# Mutating a minibinder against endoribonuclease YbeY

The starting design is a helical minibinder of 68 residues, and the prediction cannot place it with any confidence on its target, endoribonuclease YbeY from Alphaproteobacteria. Every structure and binding effect here is a computed estimate, presumably a reasonable one, and none is measured.

Target sequence: MSVAIDIIVTAPCWDQQAGLDELTQSTVRECVAQTAAPLAPGCELSVNFTDDATIRELNAQWRGMDKPTNVLSFETPGPLARRMALGDIVIAHETVAREAVEQDKSFEAHLTHLLIHGFLHLIGYDHQTPREAEEMEALERRIAAALGLNDPYEGSEPVAETSSKGKSNGDV

Starting binder sequence: PPRYLDFLIQGRMFLREKGFSSMPAQELLEEFFRERGYDIEELSSDEVLEEFLRYLERKVEEERARRQ

Predicted complex (target, then binder):
Amino acid sequence: MSVAIDIIVTAPCWDQQAGLDELTQSTVRECVAQTAAPLAPGCELSVNFTDDATIRELNAQWRGMDKPTNVLSFETPGPLARRMALGDIVIAHETVAREAVEQDKSFEAHLTHLLIHGFLHLIGYDHQTPREAEEMEALERRIAAALGLNDPYEGSEPVAETSSKGKSNGDV
Amino acid sequence: PPRYLDFLIQGRMFLREKGFSSMPAQELLEEFFRERGYDIEELSSDEVLEEFLRYLERKVEEERARRQ
């Protein structure tokens, strides 16, 4: 099973990131391999790499929140088995870079986790209840491990708080 | 410009909802701006977005008629 990925870079701050295409492709491939989601054969998705200013405007337009965020997911409506397009994932460079430093992660490790998180939202995973959060986080850990990454939630089952973040932005 | 990606996402969502997700949203967006003489970087109003979505609707209707 393969998913076609359209990678769009709309901000020059990403010019310094070598291997972005390969990282995105391998991450999504692993997400597809690890999920039991009934995806349509030949479906596709778009991954959009941009900046805080752009994602802030999207966040305001689509969610009514005039502030940057790390990732937004724009899911296509309808049953997964009929979707020829899963949707769009949008990631803001500056916020990812800042959060990676704050969490003592490499930029690539944090980016990979956000891609996993955004993809799982596109296919219907959520974290509004403790059970949903546990299921989604377990899958994220499994996908990250398959990609050679440390547990993205290591030492921080803190999630213990915080509130619902809305379904699509995936604040982690 | 910040609104370019918004236009693109809006266009993709429109085409997906109509069942025409294979139509090339990015090429159609660029063609729309070129035909109207708009500078993508300077024109990003809600009015222009509505014009773009109407443009896409015409393209969808043309494709739908072709299939008949």

Each variant is made from the best design so far, called the parent. Mutations are always in the binder, and residues of the target are identified as such.

1. Is complex formation favoured or disfavoured by R16Q? Neither, as the prediction is about the same. Glutamine keeps this helix 1 position polar but removes its positive charge. Neither design has a dependable placement, so the tie says little about what arginine could do in a settled interface. The starting design remains the parent.

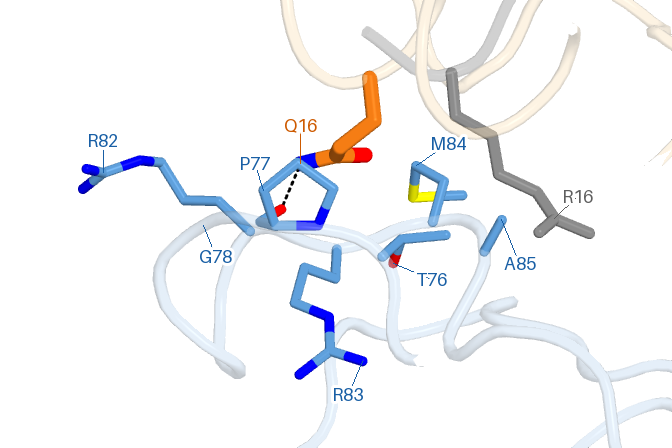
R16Q near target T76, M84 and A85, with the old side chain in gray, the new one in orange and target residues in blue. Only one of the repeated predictions is pictured each time, with dashes for its possible hydrogen bonds; the text follows the consensus of the predictions, so the two can differ.

2. Does L5T reduce how well the binder holds onto the target? Yes, the predicted hold is reduced. There are no trustworthy contacts to compare. Threonine is smaller, more polar and less suited to a helix than leucine, so it may cost helix 1 some hydrophobic surface or some stability.

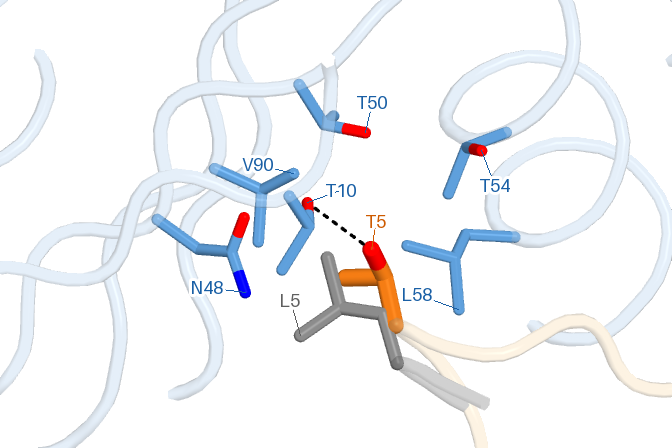
L5T among target N48, T50, T54, L58 and V90.

3. Which binds more strongly, P2I/R3H or the parent? The parent is predicted to. A loop proline becomes a hydrophobic isoleucine, and the adjacent arginine in helix 1 becomes a shorter, mostly neutral histidine. The binder's position is uncertain before and after, so contacts cannot explain the decline.

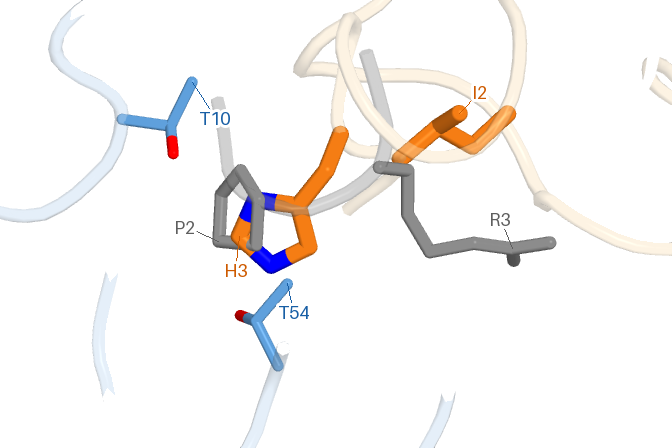
P2I/R3H near target T10 and T54, with the old binder laid onto the new pose.

4. What effect does R3G/R12A have on binding? The modelled effect is unfavourable. Helix 1 loses two long, positive side chains and gains a glycine, which tends to loosen helices. Either change could matter, but with no reliable docking the cause stays open.

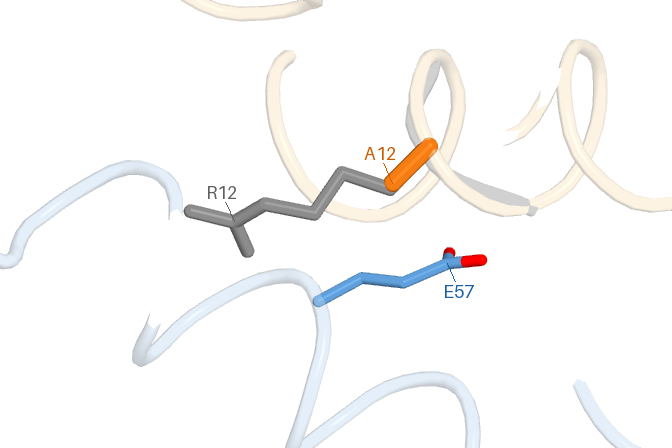
R12A, with target E57 drawn and the old binder laid onto the new pose.

5. Does Q10R favour or disfavour the complex? The predicted complex is favoured. The binder now takes up a definite position, with R10 in helix 1 lying against target W62. Arginine's flat, positive end suits the face of a tryptophan ring, which may help fix the helix in place. Q10R is carried forward.

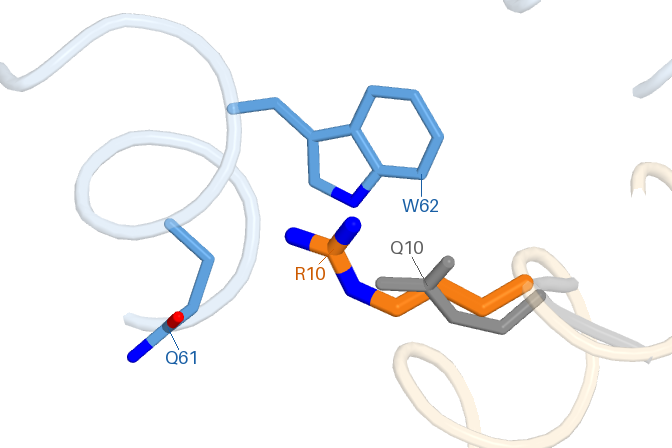
Q10R beside target Q61 and W62.

6. Does R3T/R12M loosen the binder's hold? Yes, the computed hold is weaker. In the parent's helix 1, R3 rests against target E57 and R12 forms a salt bridge with target D88. The variant removes the positive charge beside both acids and can no longer be placed reliably. Lost charge pairing is a plausible cause, though the two mutations cannot be separated.

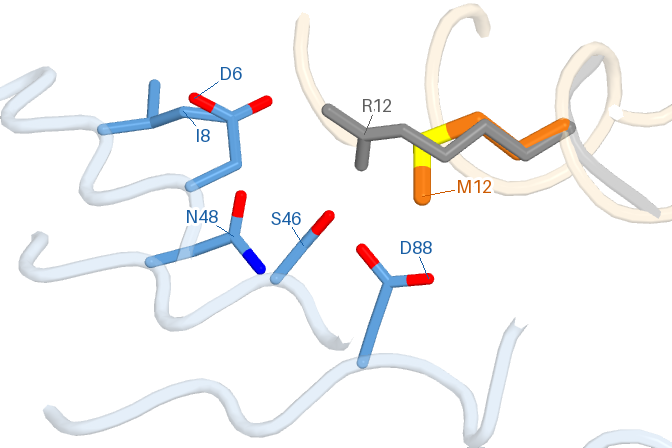
R12M near target S46, N48 and D88, with the variant laid onto the earlier design's pose.

7. How does D6M/R12N rank against the parent? The parent is expected to bind far more strongly. Binder D6, in helix 1, touches target L58 and Q61 and hydrogen-bonds to target W62, while R12 pairs with target D88. Methionine is a poor hydrogen-bond partner, and asparagine is short and uncharged. The docking becomes uncertain, and either mutation could be responsible.

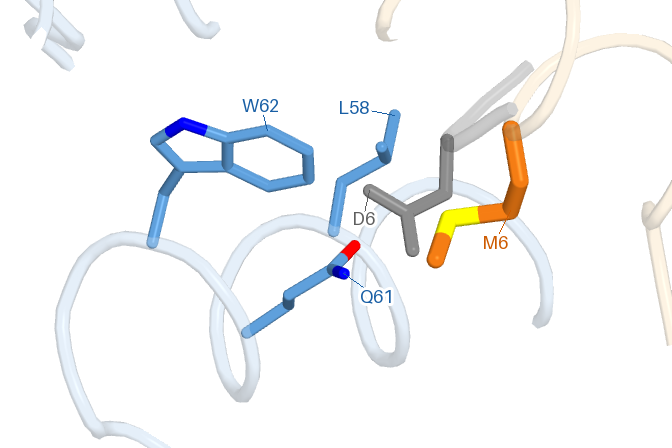
D6M beside target L58, Q61 and W62.

8. What does R3Q/R12Y do to binding? Predicted binding suffers greatly, and the binder has no clear placement. The arginines that meet target E57 and D88 again give way to neutral residues. Glutamine and tyrosine can both form hydrogen bonds, which suggests that polarity and bulk do not make up for arginine at one or both sites.

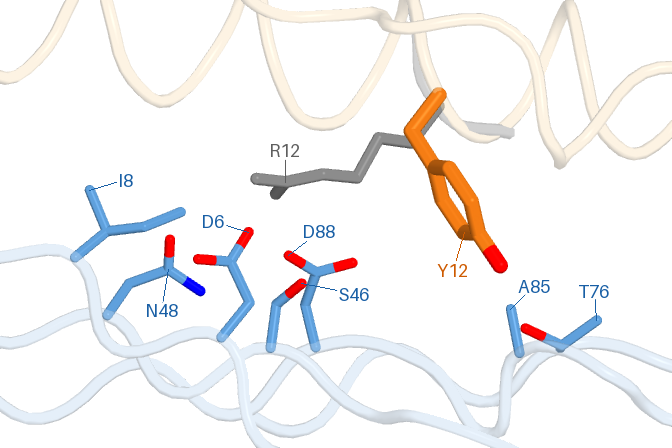
R12Y near target S46, N48 and D88, with the variant laid onto the earlier design's pose.

9. Is complex formation helped or hindered by I9V? It is strongly hindered in the prediction. I9, in helix 1, sits against target L58, F74 and D88, whereas with valine the binder finds no settled position. Valine is only one carbon smaller, so this largely hydrophobic patch appears to need a side chain with enough reach to fill it.

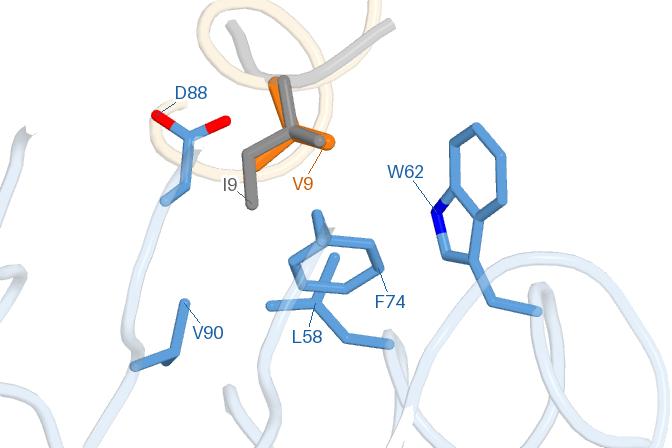
I9V among target L58, F74, D88 and V90.

10. Does M23R weaken the hold on the target? No, the predicted hold becomes far firmer. M23, in the loop after helix 1, has no consistent contact, while R23 brushes target A4, I5, D6 and E44. Binder S21 and S22 gain hydrogen bonds to target E44, including a backbone bond for S22, and binder P2 leaves target E57. A positive charge near two acids probably draws the loop in, giving the binder a second anchor. M23R joins Q10R in the parent.

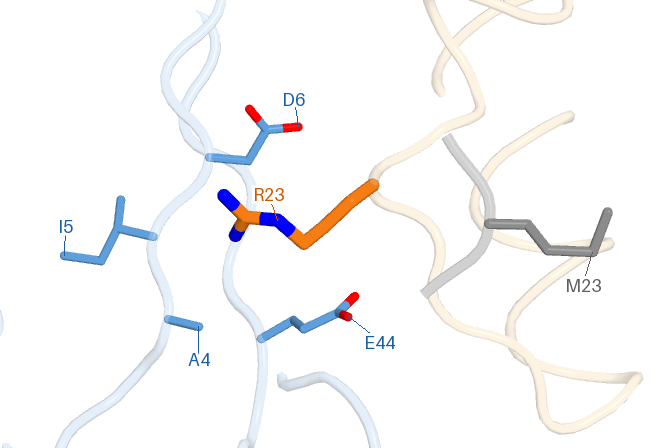
M23R near target A4, I5, D6 and E44, with the old binder laid onto the new pose.

11. Which is the stronger binder, I9L/E57R or the parent? Neither, as they look equivalent in the prediction. Leucine keeps isoleucine's contacts with target L58, F74 and D88 and adds target V90, so the patch seems to accept either shape. Binder position 57, in helix 3, makes no lasting contact with either charge. Neither mutation is retained from this variant.

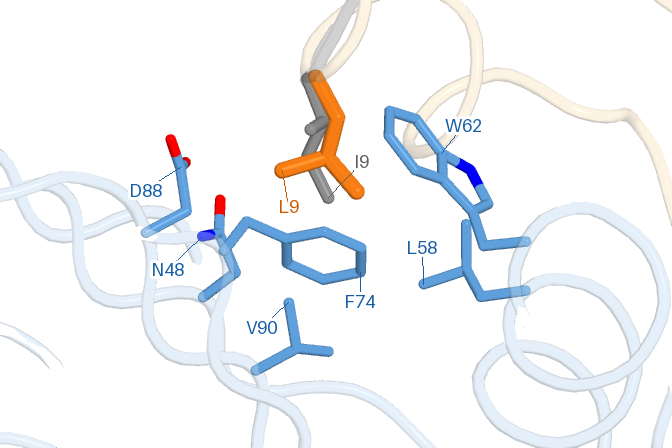
I9L among target L58, F74, D88 and V90.

12. How does Q26K affect binding? The computed effect is very unfavourable. Q26, in helix 2, only grazes target I8, and lysine loses that touch. Elsewhere, binder R12 gives up its packing with target S46 and hydrogen bond to target N48, gaining a salt bridge to target D6 and packing with target D88. Binder R16 trades a hydrogen bond to target S46 for contact with target T76. This rearranged polar network may matter more than the small local loss.

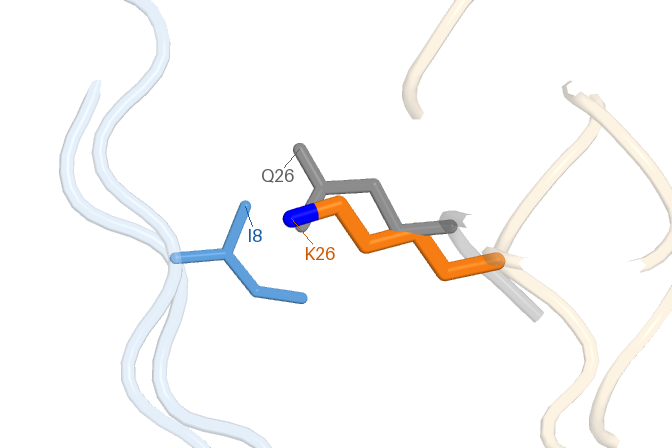
Q26K near target I8.

13. Is the complex favoured or disfavoured by L5I/D6F? It is predicted to be strongly disfavoured. L5 nestles among target N48, T50, T54 and L58, but isoleucine reaches only target T10 and T54. Phenylalanine at binder position 6 covers target L58, Q61 and W62, without aspartate's hydrogen bond to the tryptophan. Binder P2 gains target T54 and E57, binder L8 gains target I8, and binder R3 loses target E57. The helix seems to sit differently, through either mutation or both.

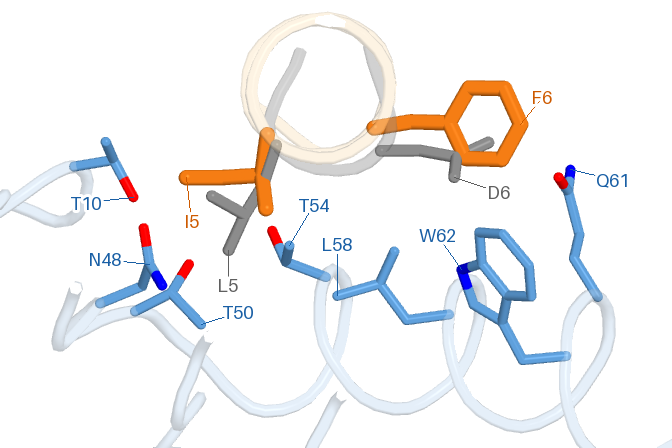
L5I/D6F near target T10, T54, L58, Q61 and W62.

14. Does F20I reduce the binder's grip? No, the modelled grip is about the same. Both phenylalanine and isoleucine at this loop position make only glancing contact with target M84, so the aromatic ring appears to add little. The parent keeps F20.

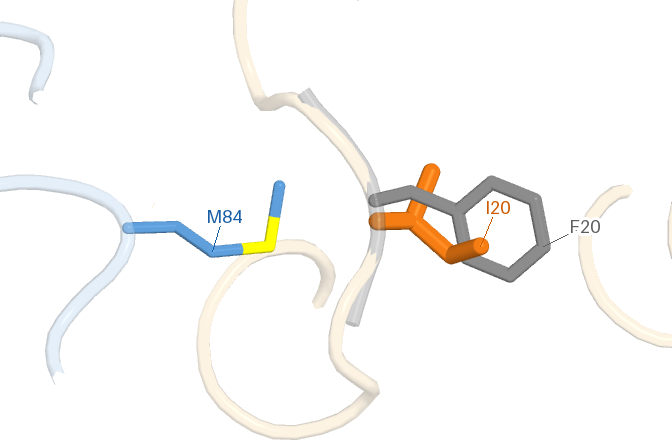
F20I near target M84.

15. Between D6M/I9L and the parent, which binds more strongly? The variant is predicted to be stronger. M6 gives up aspartate's hydrogen bond to target W62 and lies against both that ring and target L58, a surface suited to a flexible, nonpolar chain. L9 keeps the contacts with target L58, F74 and D88. Binder M13 gains target F74, and R23 settles against target D6 with a salt bridge, while R16 loses its hydrogen bond to target S46. The tie in variant 11 hints that D6M contributes, but neither mutation is tested alone. Both are carried forward.

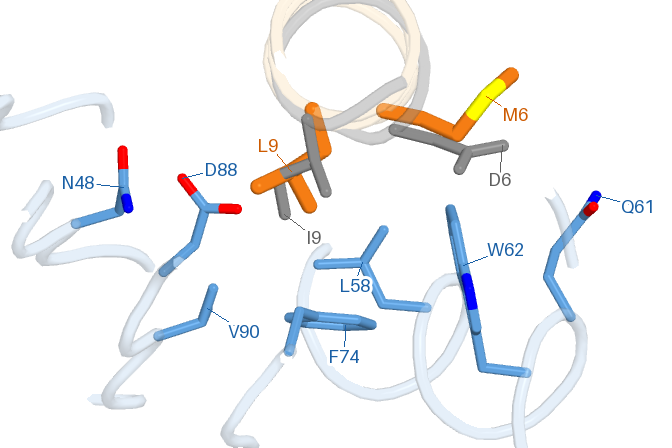
D6M/I9L among target L58, W62, F74 and D88.

16. What is the effect of L5I/R23L? Binding is expected to suffer badly, and the placement becomes unreliable. The parent's L5 fits among target N48, T50, T54, L58 and V90, while R23 touches target D6 and E44 and forms a salt bridge with the former. Leucine cannot make that bridge, and isoleucine's branch close to the backbone may fit position 5 poorly. Their shares of the loss are unknown.

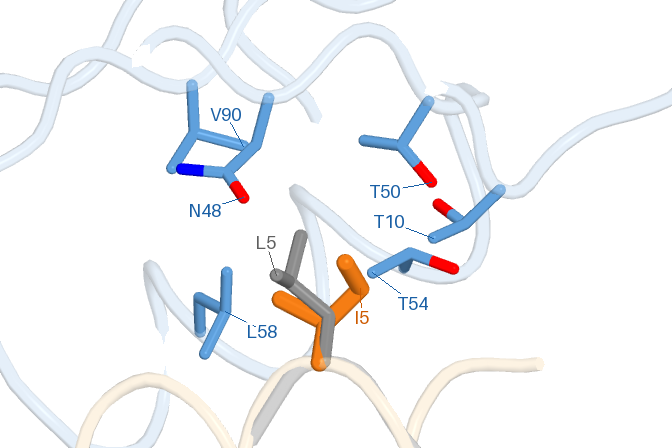
L5I among target N48, T50, T54, L58 and V90.

17. Does G19W favour or disfavour complex formation? It strongly disfavours the modelled complex. G19, in the loop, skims target M84, whereas tryptophan finds no stable partner. Binder M6 gains target E57 and Q61, R12 leaves its packing with target S46 and bond to target N48 for a bridge to target D6, and R16 loses target G87. Glycine may allow a backbone turn that tryptophan resists, disturbing the preceding helix.

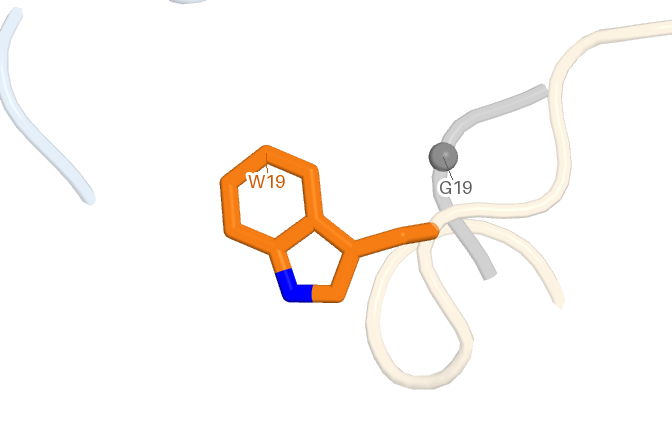
G19W, with no target residue close enough to be drawn.

18. Is the hold on the target reduced by L9M/S21R? Yes, the predicted hold is much reduced. M9 keeps leucine's partners and adds target W62, while R21 swaps serine's hydrogen bond to target E44 for contact with target M84. Binder M6 gains target E57 and Q61, but binder L5, R12 and R16 lose packing with target V90, S46 and G87 respectively. A weakened loop anchor is one plausible cause, although L9M may contribute.

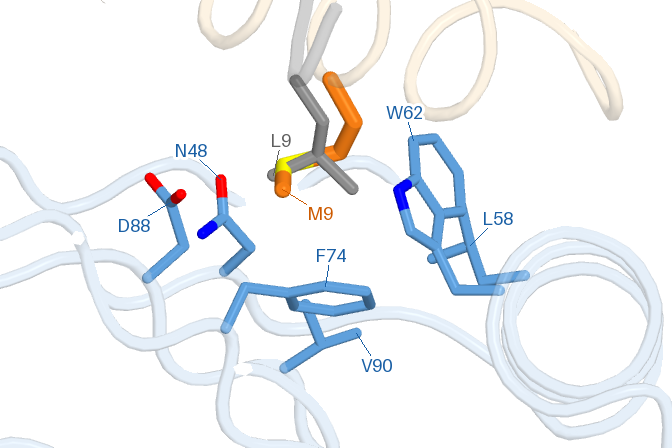
L9M among target L58, W62, F74 and D88.

19. How does R10K/R12I compare with the parent? The parent binds far more strongly in the prediction, and the variant has no dependable position. R10 lies against target W62, and R12 hydrogen-bonds to target S46 and N48 while bridging to target D88. Lysine keeps the charge but lacks arginine's flat end, and isoleucine's side chain can make none of those polar bonds. Both losses may count.

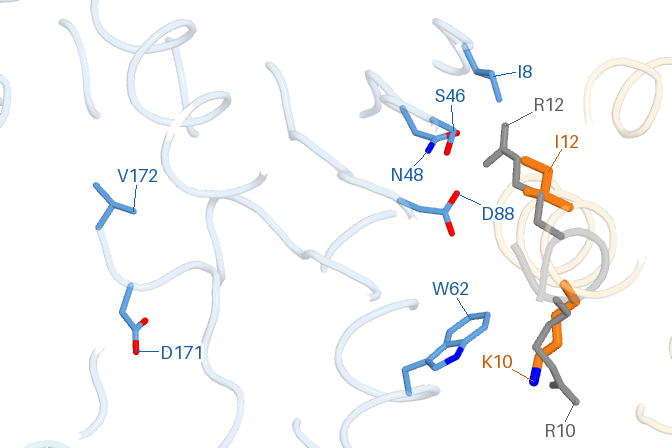
R10K/R12I near target S46, N48, W62 and D88.

The best design overall is variant 15, which carries D6M/I9L/Q10R/M23R. It is predicted to bind far better than the starting design, with a confidently modelled interface.

Final binder sequence: PPRYLMFLLRGRMFLREKGFSSRPAQELLEEFFRERGYDIEELSSDEVLEEFLRYLERKVEEERARRQ

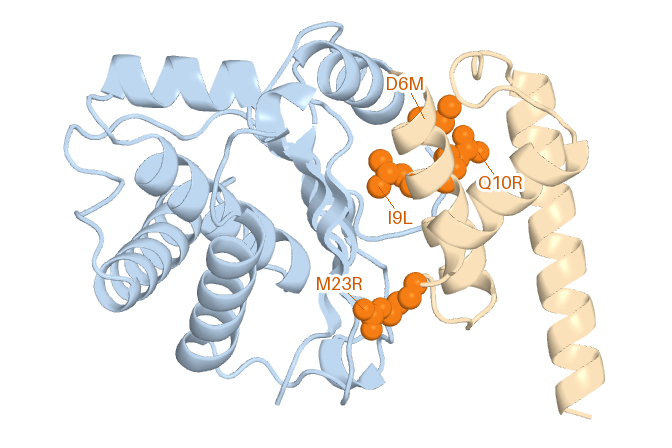
The final complex, with the target in pale blue, the binder in pale orange and the side chains of D6M/I9L/Q10R/M23R as orange spheres.

For this target, the predictions favour a hydrophobic face on helix 1, formed by binder L5, M6, L9 and M13 over target L58, W62, F74 and V90. Shape appears to matter. Leucine fares best at position 5, and position 9 accepts leucine or isoleucine but not the shorter valine. Methionine is favoured at position 6 in company with L9.

Around that face, the predictions favour arginines: R10 against target W62, R12 among target S46, N48 and D88, and R23 beside target D6 and E44. Single mutations support R10 and R23. Every variant lacking R12 fares worse, though each has a second mutation. Binder R3 and R16 add salt bridges to target E57 and D88 respectively, Y4 rests against target T10, and the small, polar S21 and S22 tie the loop to target E44.

The predictions argue against shrinking the hydrophobic side chains at positions 5 and 9, or removing the charge at positions 12 and 23. They also argue against tryptophan at position 19 and lysine at position 26, where residues that hardly meet the target still seem to influence how the rest of the binder sits.